Design review of a minibinder against a bacterial phasin

The site on this bacterial phasin is a long, mostly helical surface where aliphatic and aromatic side chains are interspersed with polar and charged ones. A binder has to cover the nonpolar stretches while leaving the polar groups either a partner or access to water.

The target sequence, which may be one domain of the protein: METAKLAKQTLAFQKTMFDNSYNAMLMVQDQSEKVLNSYLDQLPWVTEESKSSLKSSIDMAKQARDDFKKAVEDGFAKFEELIEEK

The starting minibinder, 91 residues long: DRRRRLTKALREFIKELRKVAAELERAVREDLDEVARAAAKAAKEDKGSSDPKDAPVKMIVALFPVRQRLFLLILAEAFLPQLRFVLRILS

Predicted structure:
């Protein structure tokens, strides 16, 4: 088996595993956020300021999440571009 | 020469992912240090009179977004060895 072909196949498998893991993380994070908000809504002493602060912090973490995914996608795309050259 | 270009691109990918992981680790450390300082300050102020119900909620609110960053860090740290394995295939 050619070294470049083996590397291409291995990287494609790794990209699939990464995408699956990332999407599972998205589902868990989204569900966890809904559960937390539902819980906090049941606590009458929790202020709207605290809930707003939580949302702002979560949105910042979502931005970091999106930046991370883009960095990984850019890396895969660059390698795939080079592997397809002959 | 093609193998050399592929190896270089993969090394750059690994380098960028390590940079992202280091930034995530730093952000998590800073967030946890902030929580620890807030907890220590609250413990000192509890001596006077404080609402004991509020401290646990504030801790949960502060720690919850840290989980998202920590999960990203775990993904990055798990993925780096897999990229290094591809680098070994090429070398």
């Amino acid at each position: 088996m050619e070294t470049a072909k083996l590397a291409k196949q291995t990287l494609a498998f790794q990209k699939t595993m990464f995408d699956n893991s990332y999407n599972a993380m998205l589902m868990v994070q989204d569900q966890s956020e809904k559960v937390l908000n539902s819980y906090l809504d049941q606590l009458p002493w929790v202020t709207e300021e605290s809930k707003s602060s939580l949302k702002s912090s979560i949105d910042m973490a979502k931005q970091a999440r999106d930046d991370f995914k883009k960095a990984v996608e850019d890396g895969f795309a660059k390698f795939e571009e080079l592997i397809e050259e002959k | 020469d093609r193998r050399r270009r592929l190896t270089k691109a993969l090394r750059e990918f690994i380098k960028e992912l390590r940079k992202v992981a280091a930034e995530l680790e730093r952000a998590v450390r800073e967030d946890l240090d902030e929580v620890a300082r807030a907890a220590a300050k609250a413990a000192k102020e509890d001596k006077g009179s404080s609402d004991p119900k509020d401290a646990p909620v504030k801790m949960i609110v502060a720690l919850f977004p840290v989980r998202q960053r920590l999960f990203l860090l775990i993904l990055a740290e798990a993925f780096l060895p897999q990229l290094r394995f591809v680098l070994r295939i090429l070398s």

All structures and binding effects described here come from computational prediction, and none from laboratory measurement.

At the start, binder helix 1 lies mainly along the target's C-terminal stretch, from Phe68 to Glu85. Binder helix 2 runs from target Trp45, past Leu36 and Met25, to Ala7. Each design makes one substitution in the parent, meaning the best design so far.

1. R2K changes binder Arg2, at the start of helix 1, which rests against target Ile83 and hydrogen-bonds to its backbone. Predicted affinity rises, and R2K is carried forward. Lysine keeps both interactions and adds a hydrogen bond to the backbone of target Glu85. Since the charge is the same, the gain probably reflects how well the compact ammonium group fits among the backbone carbonyls near the target's C-terminus.

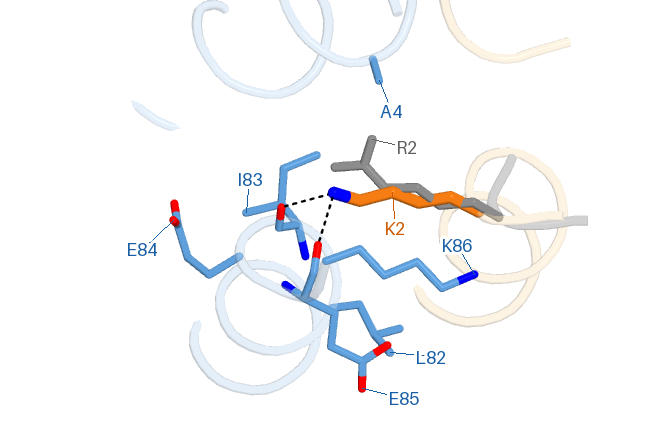
R2K is shown with the old side chain in gray, the new one in orange, and target residues including Ile83 and Glu85 in blue. Throughout, dashed lines are the polar contacts of just the one model drawn; a bond that most other predictions lack is treated as absent in the text.

2. K2I puts a branched hydrocarbon in place of binder Lys2, which touches target Ile83 and bonds to the backbones of Ile83 and Glu85. The design underperforms in silico, so lysine stays. Isoleucine contacts target Leu82 instead, and binder Ala9, Leu10 and Phe13 meet target Phe79 as binder Leu6 leaves it. The new nonpolar contact apparently cannot replace the hydrogen bonds, which an isoleucine side chain has no means of making.

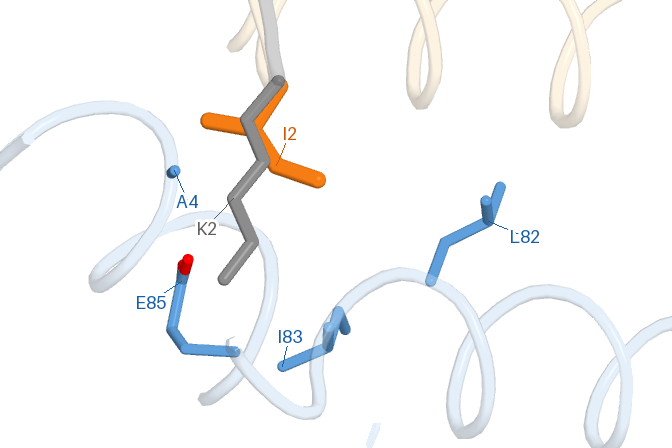
K2I is shown with target Ala4, Leu82, Ile83 and Glu85.

3. F13Y adds a hydroxyl to binder Phe13, whose ring projects from helix 1 onto target Val72, Gly75 and Phe76. Predicted affinity falls sharply, and the substitution is dropped. Tyrosine hydrogen-bonds to the backbones of target Ala71 and Val72 and trades target Phe76 for Phe79, while binder Val20 and Leu75 both lose target Phe68. Satisfying the hydroxyl may pull the ring out of position, at a cost in packing greater than the new bonds repay.

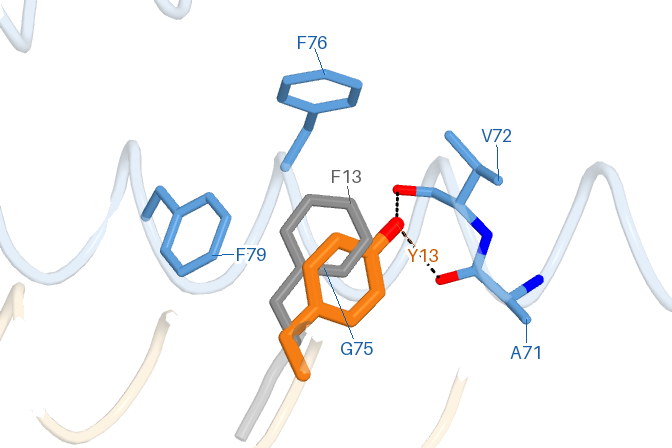
F13Y is shown beside target Ala71, Val72, Gly75, Phe76 and Phe79.

4. L17M replaces binder Leu17, a helix 1 residue that only grazes target Phe68 and Val72 in the parent. Predicted binding is essentially unchanged, and leucine is retained. Methionine makes fuller contact with both residues, but binder Arg3 loses its hydrogen bond to target Thr3, and binder Phe79 exchanges target Gln14 for Val72. The better reach may be offset by those losses or by the cost of ordering a flexible side chain.

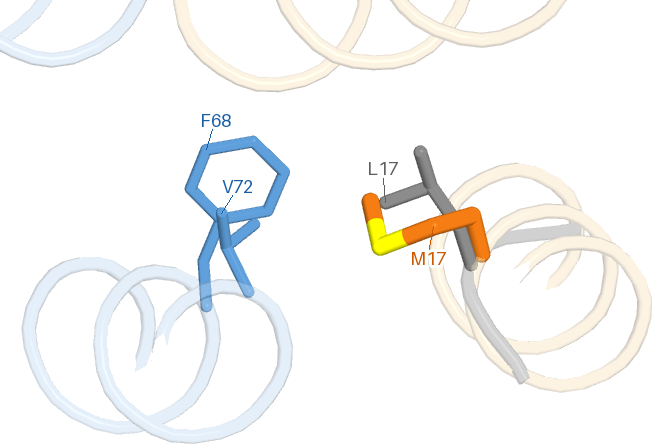
L17M is shown with target Phe68 and Val72.

5. F71W enlarges the ring of binder Phe71, which lies in helix 2 against target Met25. The design performs about as well as the parent in silico and is not adopted. Tryptophan spans target Met25, Val28 and Gln29, and the backbone of binder Gln68 gains a hydrogen bond to that Gln29, while binder Phe79 loses target Gln14. There seems to be room for a larger aromatic here, with no net reward for filling it.

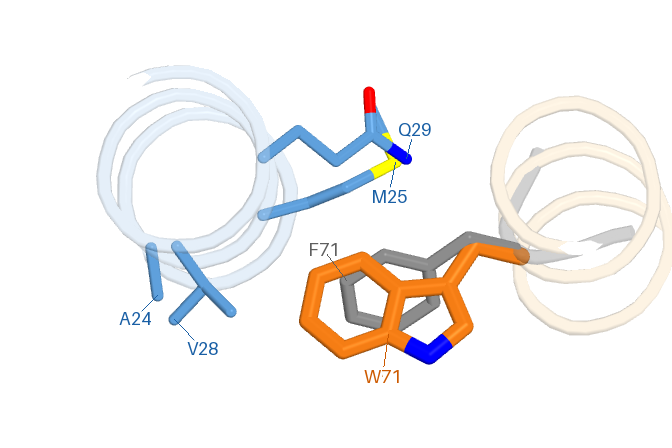
F71W is shown against target Ala24, Met25, Val28 and Gln29.

6. V86G removes the side chain of binder Val86, which meets target Ala7 and Thr10 near the end of helix 2. The modelled interface deteriorates severely, and valine stays. The prediction cannot place this binder reliably, so no new contacts can be described. Glycine offers no side chain for packing and tends to destabilize helices, and either effect could be responsible.

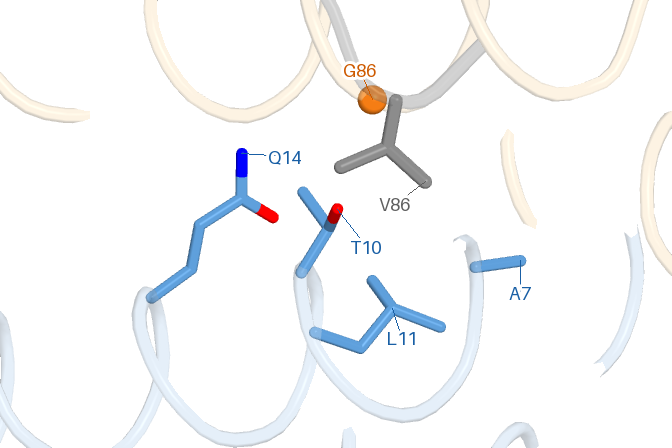
V86G is shown with target Ala7, Thr10, Leu11 and Gln14.

7. F13W puts an indole in place of the ring of binder Phe13, which covers target Val72, Gly75 and Phe76. This design outperforms the parent in silico and replaces it. Tryptophan preserves those contacts and hydrogen-bonds to the backbone of target Ala71. Binder Leu17 settles against target Ala71 and Val72, and binder Arg67 bonds to target Ser32, although contacts with target Thr3, Gln14 and Ala61 are lost elsewhere. Target Gly75, lacking a side chain, plausibly leaves room for a broad ring. Unlike tyrosine, the indole appears able to donate its hydrogen bond without leaving target Phe76.

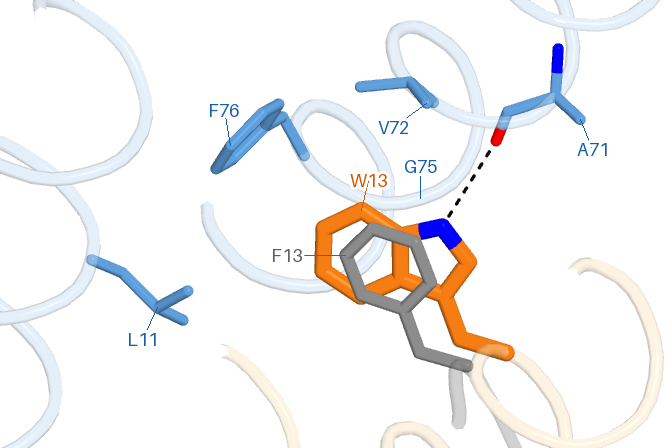
F13W is shown among target Leu11, Ala71, Val72, Gly75 and Phe76.

8. L6M exchanges binder Leu6, which nestles among target Phe79, Leu82 and Ile83 from helix 1, for an unbranched side chain. Predicted affinity holds about level, leaving the parent with R2K and F13W. Methionine keeps target Phe79 and reaches Ala4 but gives up Leu82 and Ile83. This looks like an even trade between neighboring nonpolar surfaces.

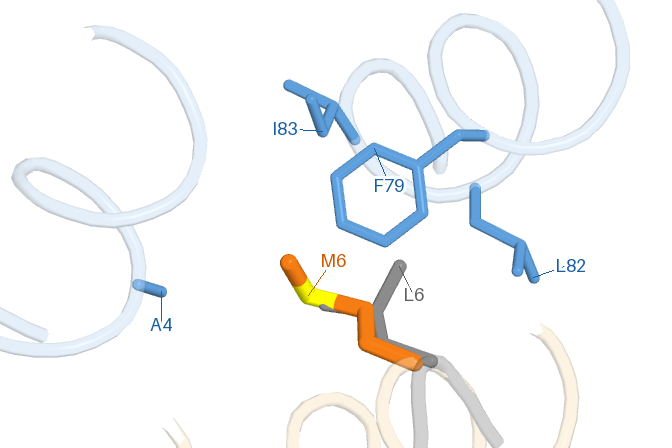
L6M is shown with target Ala4, Phe79, Leu82 and Ile83.

9. Q68A shortens binder Gln68 in helix 2, which touches target Gln29 and hydrogen-bonds with it through both side chain and backbone. Predicted binding is reduced, and glutamine is kept. Alanine retains only the bond made by its own backbone. Farther away, binder Leu17 loses target Phe68 and Val72, and binder Pro65 loses target Leu54, though new contacts form with target Leu11 and Trp45. The glutamine amide probably helps hold the helices in register by engaging the target's main chain.

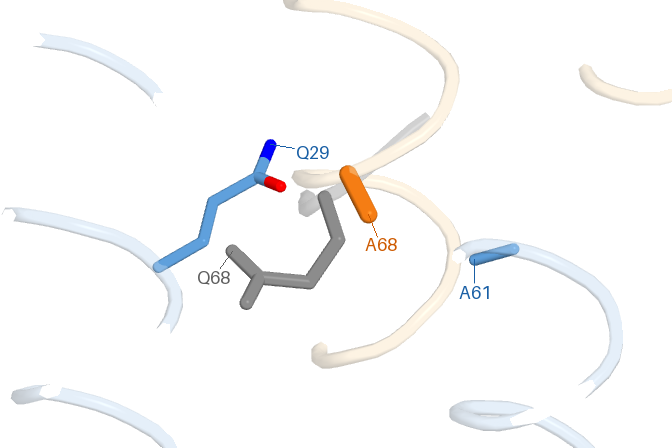
Q68A is shown with target Gln29 and Ala61.

10. F64Y adds a hydroxyl to binder Phe64, which sits in helix 2 among target Ser32, Glu33, Leu36 and Ile58. Predicted affinity is lower, so the parent stands. Tyrosine holds target Leu36 and Ile58 but loses Ser32 and Glu33, and makes no hydrogen bond to the target. Binder Asp54 gains bonds to target Thr47 and Ser50, while binder Leu17 and Val61 lose nonpolar contacts. Despite the polar residues nearby, the hydroxyl seems to find no partner and may displace the ring.

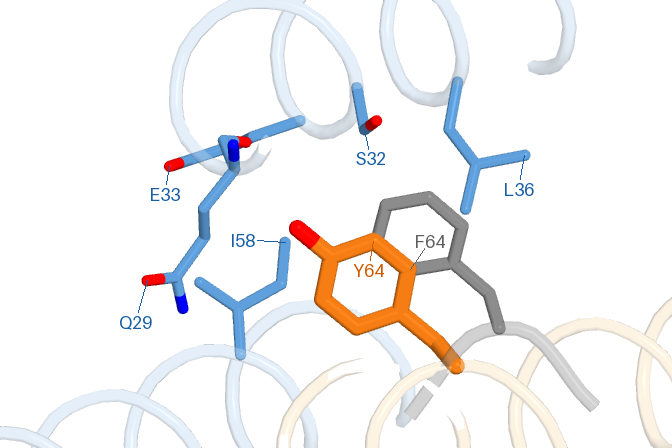
F64Y is shown among target Gln29, Ser32, Glu33, Leu36 and Ile58.

11. K53W replaces binder Lys53, which lies against target Trp45 early in helix 2. The modelled interface deteriorates, and lysine remains. The new indole only brushes target Trp45, and the hydrogen bonds from binder Arg67 to target Ser32 and from binder Gln68 to the target Gln29 backbone disappear. A flexible, positively charged lysine can lie along an aromatic face, an arrangement that the rigid indole apparently cannot match here.

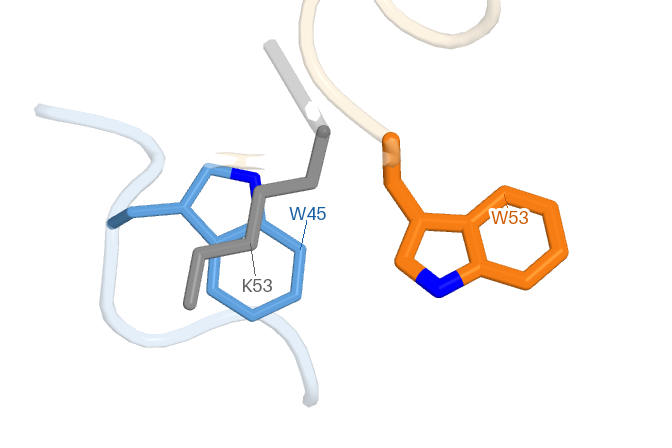
K53W is shown next to target Trp45.

12. F79H puts a smaller, polar ring in place of binder Phe79, a helix 2 residue in contact with target Phe18, Val72 and Phe76. The design underperforms by a wide margin in silico and is discarded. Histidine reaches only target Phe76, and the binder also loses contacts with target Leu40, Leu54 and the Gln29 backbone. The phenyl ring likely completes a hydrophobic cluster joining distant parts of the target chain, where an imidazole fills less space and is costly to remove from water.

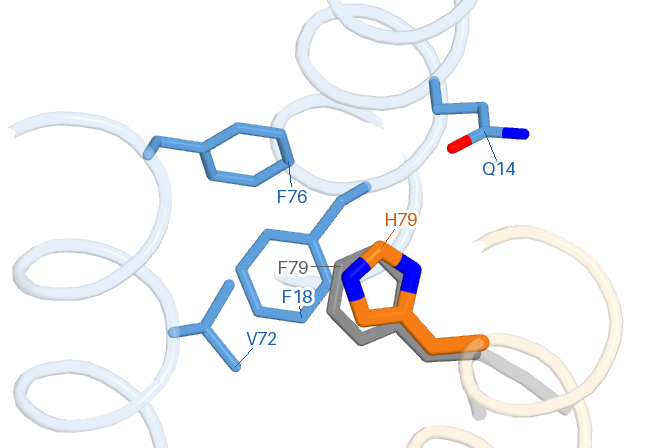
F79H is shown with target Gln14, Phe18, Val72 and Phe76.

13. V86L lengthens binder Val86, which in this parent touches target Ala7, Thr10 and Leu11. Predicted affinity scarcely moves, and valine is retained. Leucine keeps target Ala7 and Thr10 and reaches target Phe79 in place of Leu11. Taken with the glycine result, this suggests that the position needs an aliphatic side chain but allows some latitude in its size.

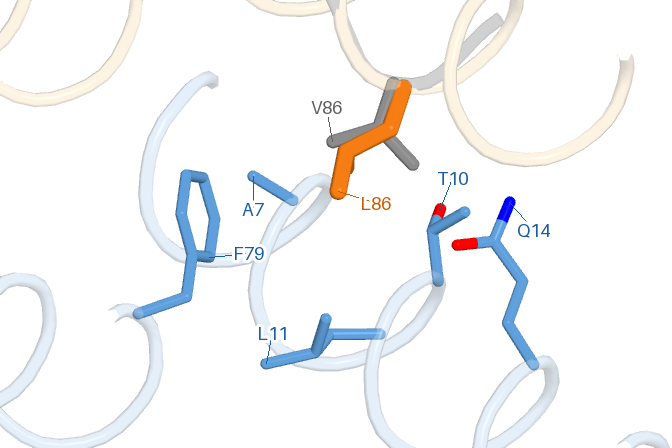
V86L is shown with target Ala7, Thr10, Leu11, Gln14 and Phe79.

14. V61W introduces a large aromatic at binder Val61, which contacts target Leu40 and Leu54 from helix 2. Predicted binding is greatly reduced, and the parent is kept. Tryptophan stays on target Leu54 but leaves Leu40 for the more polar Ser50 and Lys51. Binder Leu17 loses target Ala71 and Val72, and binder Gln68 loses its bond to the target Gln29 backbone. The indole is probably too bulky for the space between the leucines, and accommodating it may shift the binder along much of its length.

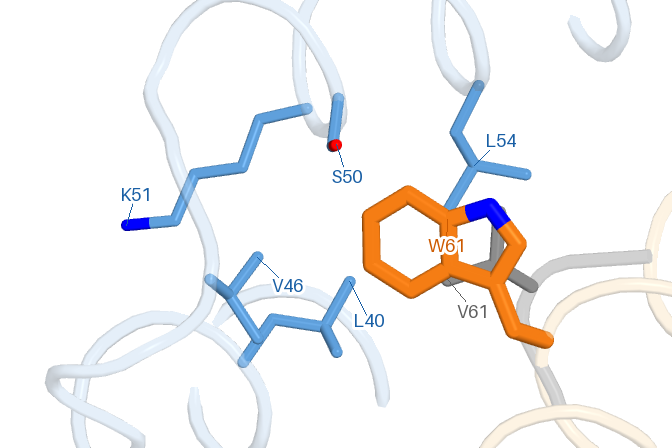
V61W is shown among target Leu40, Val46, Ser50, Lys51 and Leu54.

15. V20H places an imidazole at binder Val20, a helix 1 residue touching target Phe68. The modelled interface improves, and V20H joins R2K and F13W in the parent. Histidine keeps target Phe68 and extends to Asp67 and Ala71. A polar ring plausibly suits this boundary between aromatic and acidic surface better than it suits the hydrophobic surroundings of binder position 79. No hydrogen bond or salt bridge appears, so broader coverage is the simplest explanation.

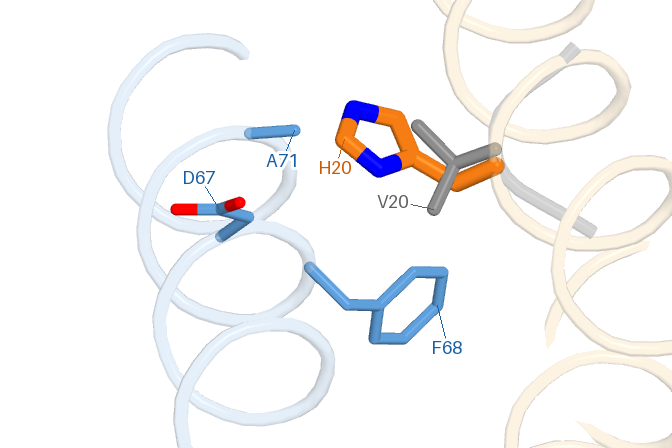
V20H is shown with target Asp67, Phe68 and Ala71.

16. L6M is now made in the parent carrying His20, where binder Leu6 still contacts target Phe79, Leu82 and Ile83. There is no appreciable change in predicted binding, and leucine stays. Methionine touches only target Phe79 this time. The contacts do not explain why losing the other partners costs so little, although that phenylalanine is retained in both methionine designs.

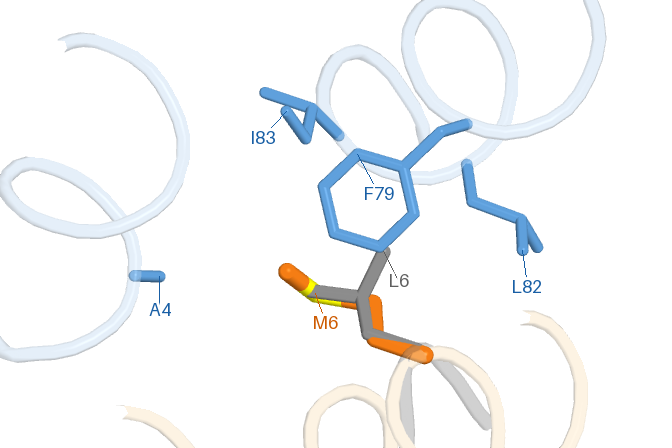
L6M is shown beside target Ala4, Phe79, Leu82 and Ile83.

17. Q68A, in the same parent, removes the amide of binder Gln68, which lies against target Gln29 and bonds to its backbone. Predicted affinity falls, so glutamine is retained. Only the hydrogen bond from alanine's own backbone survives, and binder Val61, Pro65 and Phe71 lose target Leu40, Leu54 and Gln29, respectively. A penalty in both parents strengthens the inference that this side chain steadies the middle of helix 2 on the target.

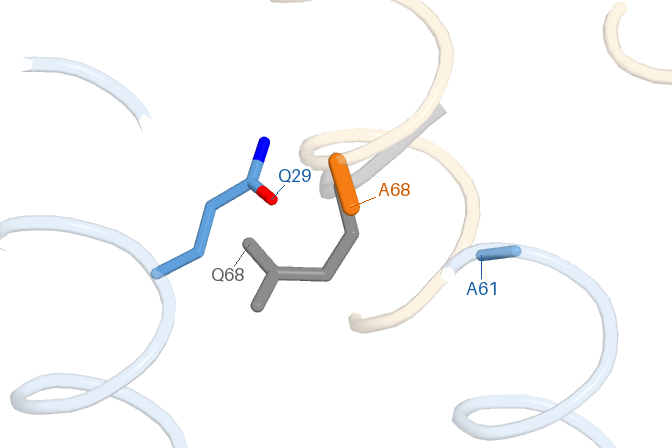
Q68A is shown beside target Gln29 and Ala61.

18. L75V shortens binder Leu75, which reaches from helix 2 to target Phe18, Ser21, Tyr22 and Met25. The design roughly matches the parent in silico and is not carried forward. Valine keeps target Phe18 and Met25 while losing Ser21 and Tyr22. The retained partners are the more hydrophobic ones and may supply most of what this position contributes.

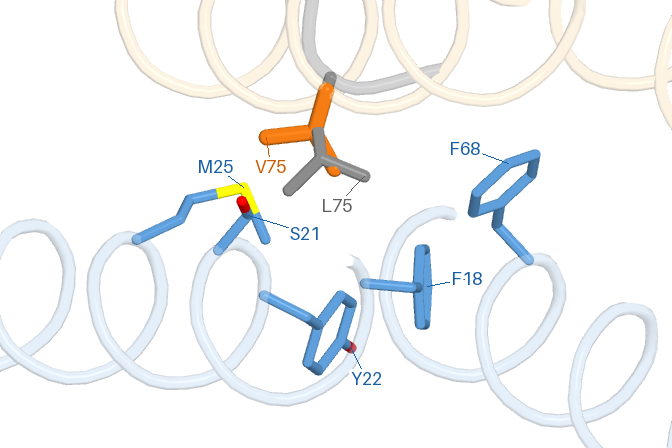
L75V is shown with target Phe18, Ser21, Tyr22, Met25 and Phe68.

19. V57T swaps a methyl for a hydroxyl on binder Val57, which touches target Leu43 from helix 2. Predicted affinity is about the same, and the parent stands. Threonine makes only glancing contact with target Leu40 and the loop residues Leu43, Trp45 and Val46. The position is probably peripheral enough for a hydroxyl to stay hydrated and for looser contact to matter little.

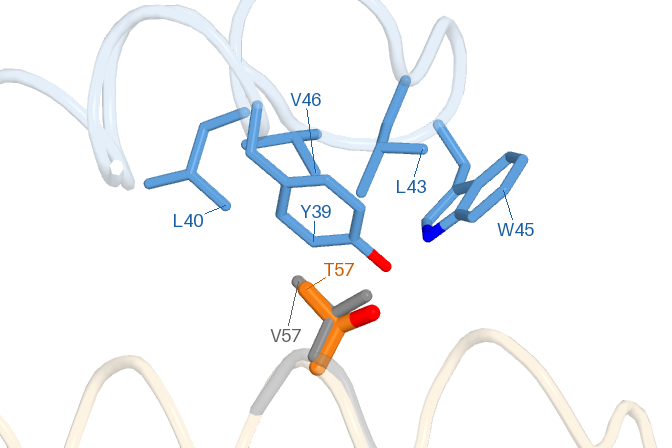
V57T is shown near target Tyr39, Leu40, Leu43, Trp45 and Val46.

The best design overall carries R2K, F13W and V20H. It far outperforms the starting minibinder in silico, and its interface is predicted with confidence.

Its sequence: DKRRRLTKALREWIKELRKHAAELERAVREDLDEVARAAAKAAKEDKGSSDPKDAPVKMIVALFPVRQRLFLLILAEAFLPQLRFVLRILS

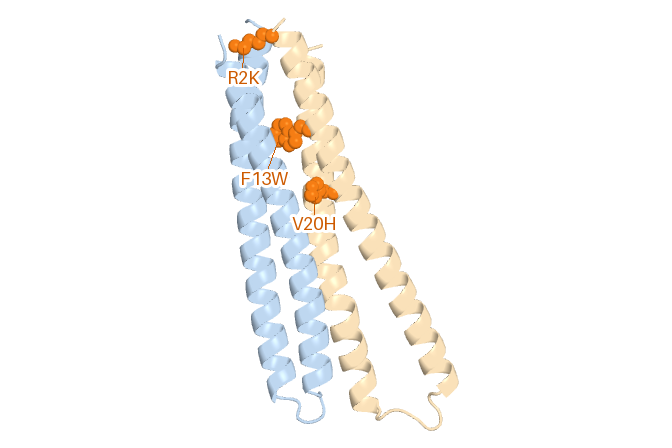
The whole final complex is shown with the target in pale blue, the binder in pale orange, and the side chains that differ from the start as orange spheres.

Against this target, the predictions favor a long hydrophobic contact secured by hydrogen bonds to the target's backbone. On binder helix 1, they favor lysine at position 2 for the backbone of target Ile83 and Glu85, tryptophan at 13 to cover target Gly75 and Phe76 while bonding to Ala71, and histidine at 20 where target Asp67 adjoins Phe68. On helix 2, they favor keeping phenylalanine at binder positions 64 and 79, a compact nonpolar residue at 61, an aliphatic residue at 86, glutamine at 68 for target Gln29, and lysine at 53 for target Trp45. Binder positions 6, 17, 57, 71 and 75 accept the conservative substitutions tried, with no predicted gain.

The largest predicted penalties come from tyrosine at binder position 13, tryptophan at 61, histidine at 79 and glycine at 86. The predictions also disfavor removing the hydrogen-bonding side chains at 2 and 68, adding a hydroxyl at 64, and placing tryptophan at 53. In these models, extra size or polarity helps only where the new side chain keeps the old one's target partners and adds to them.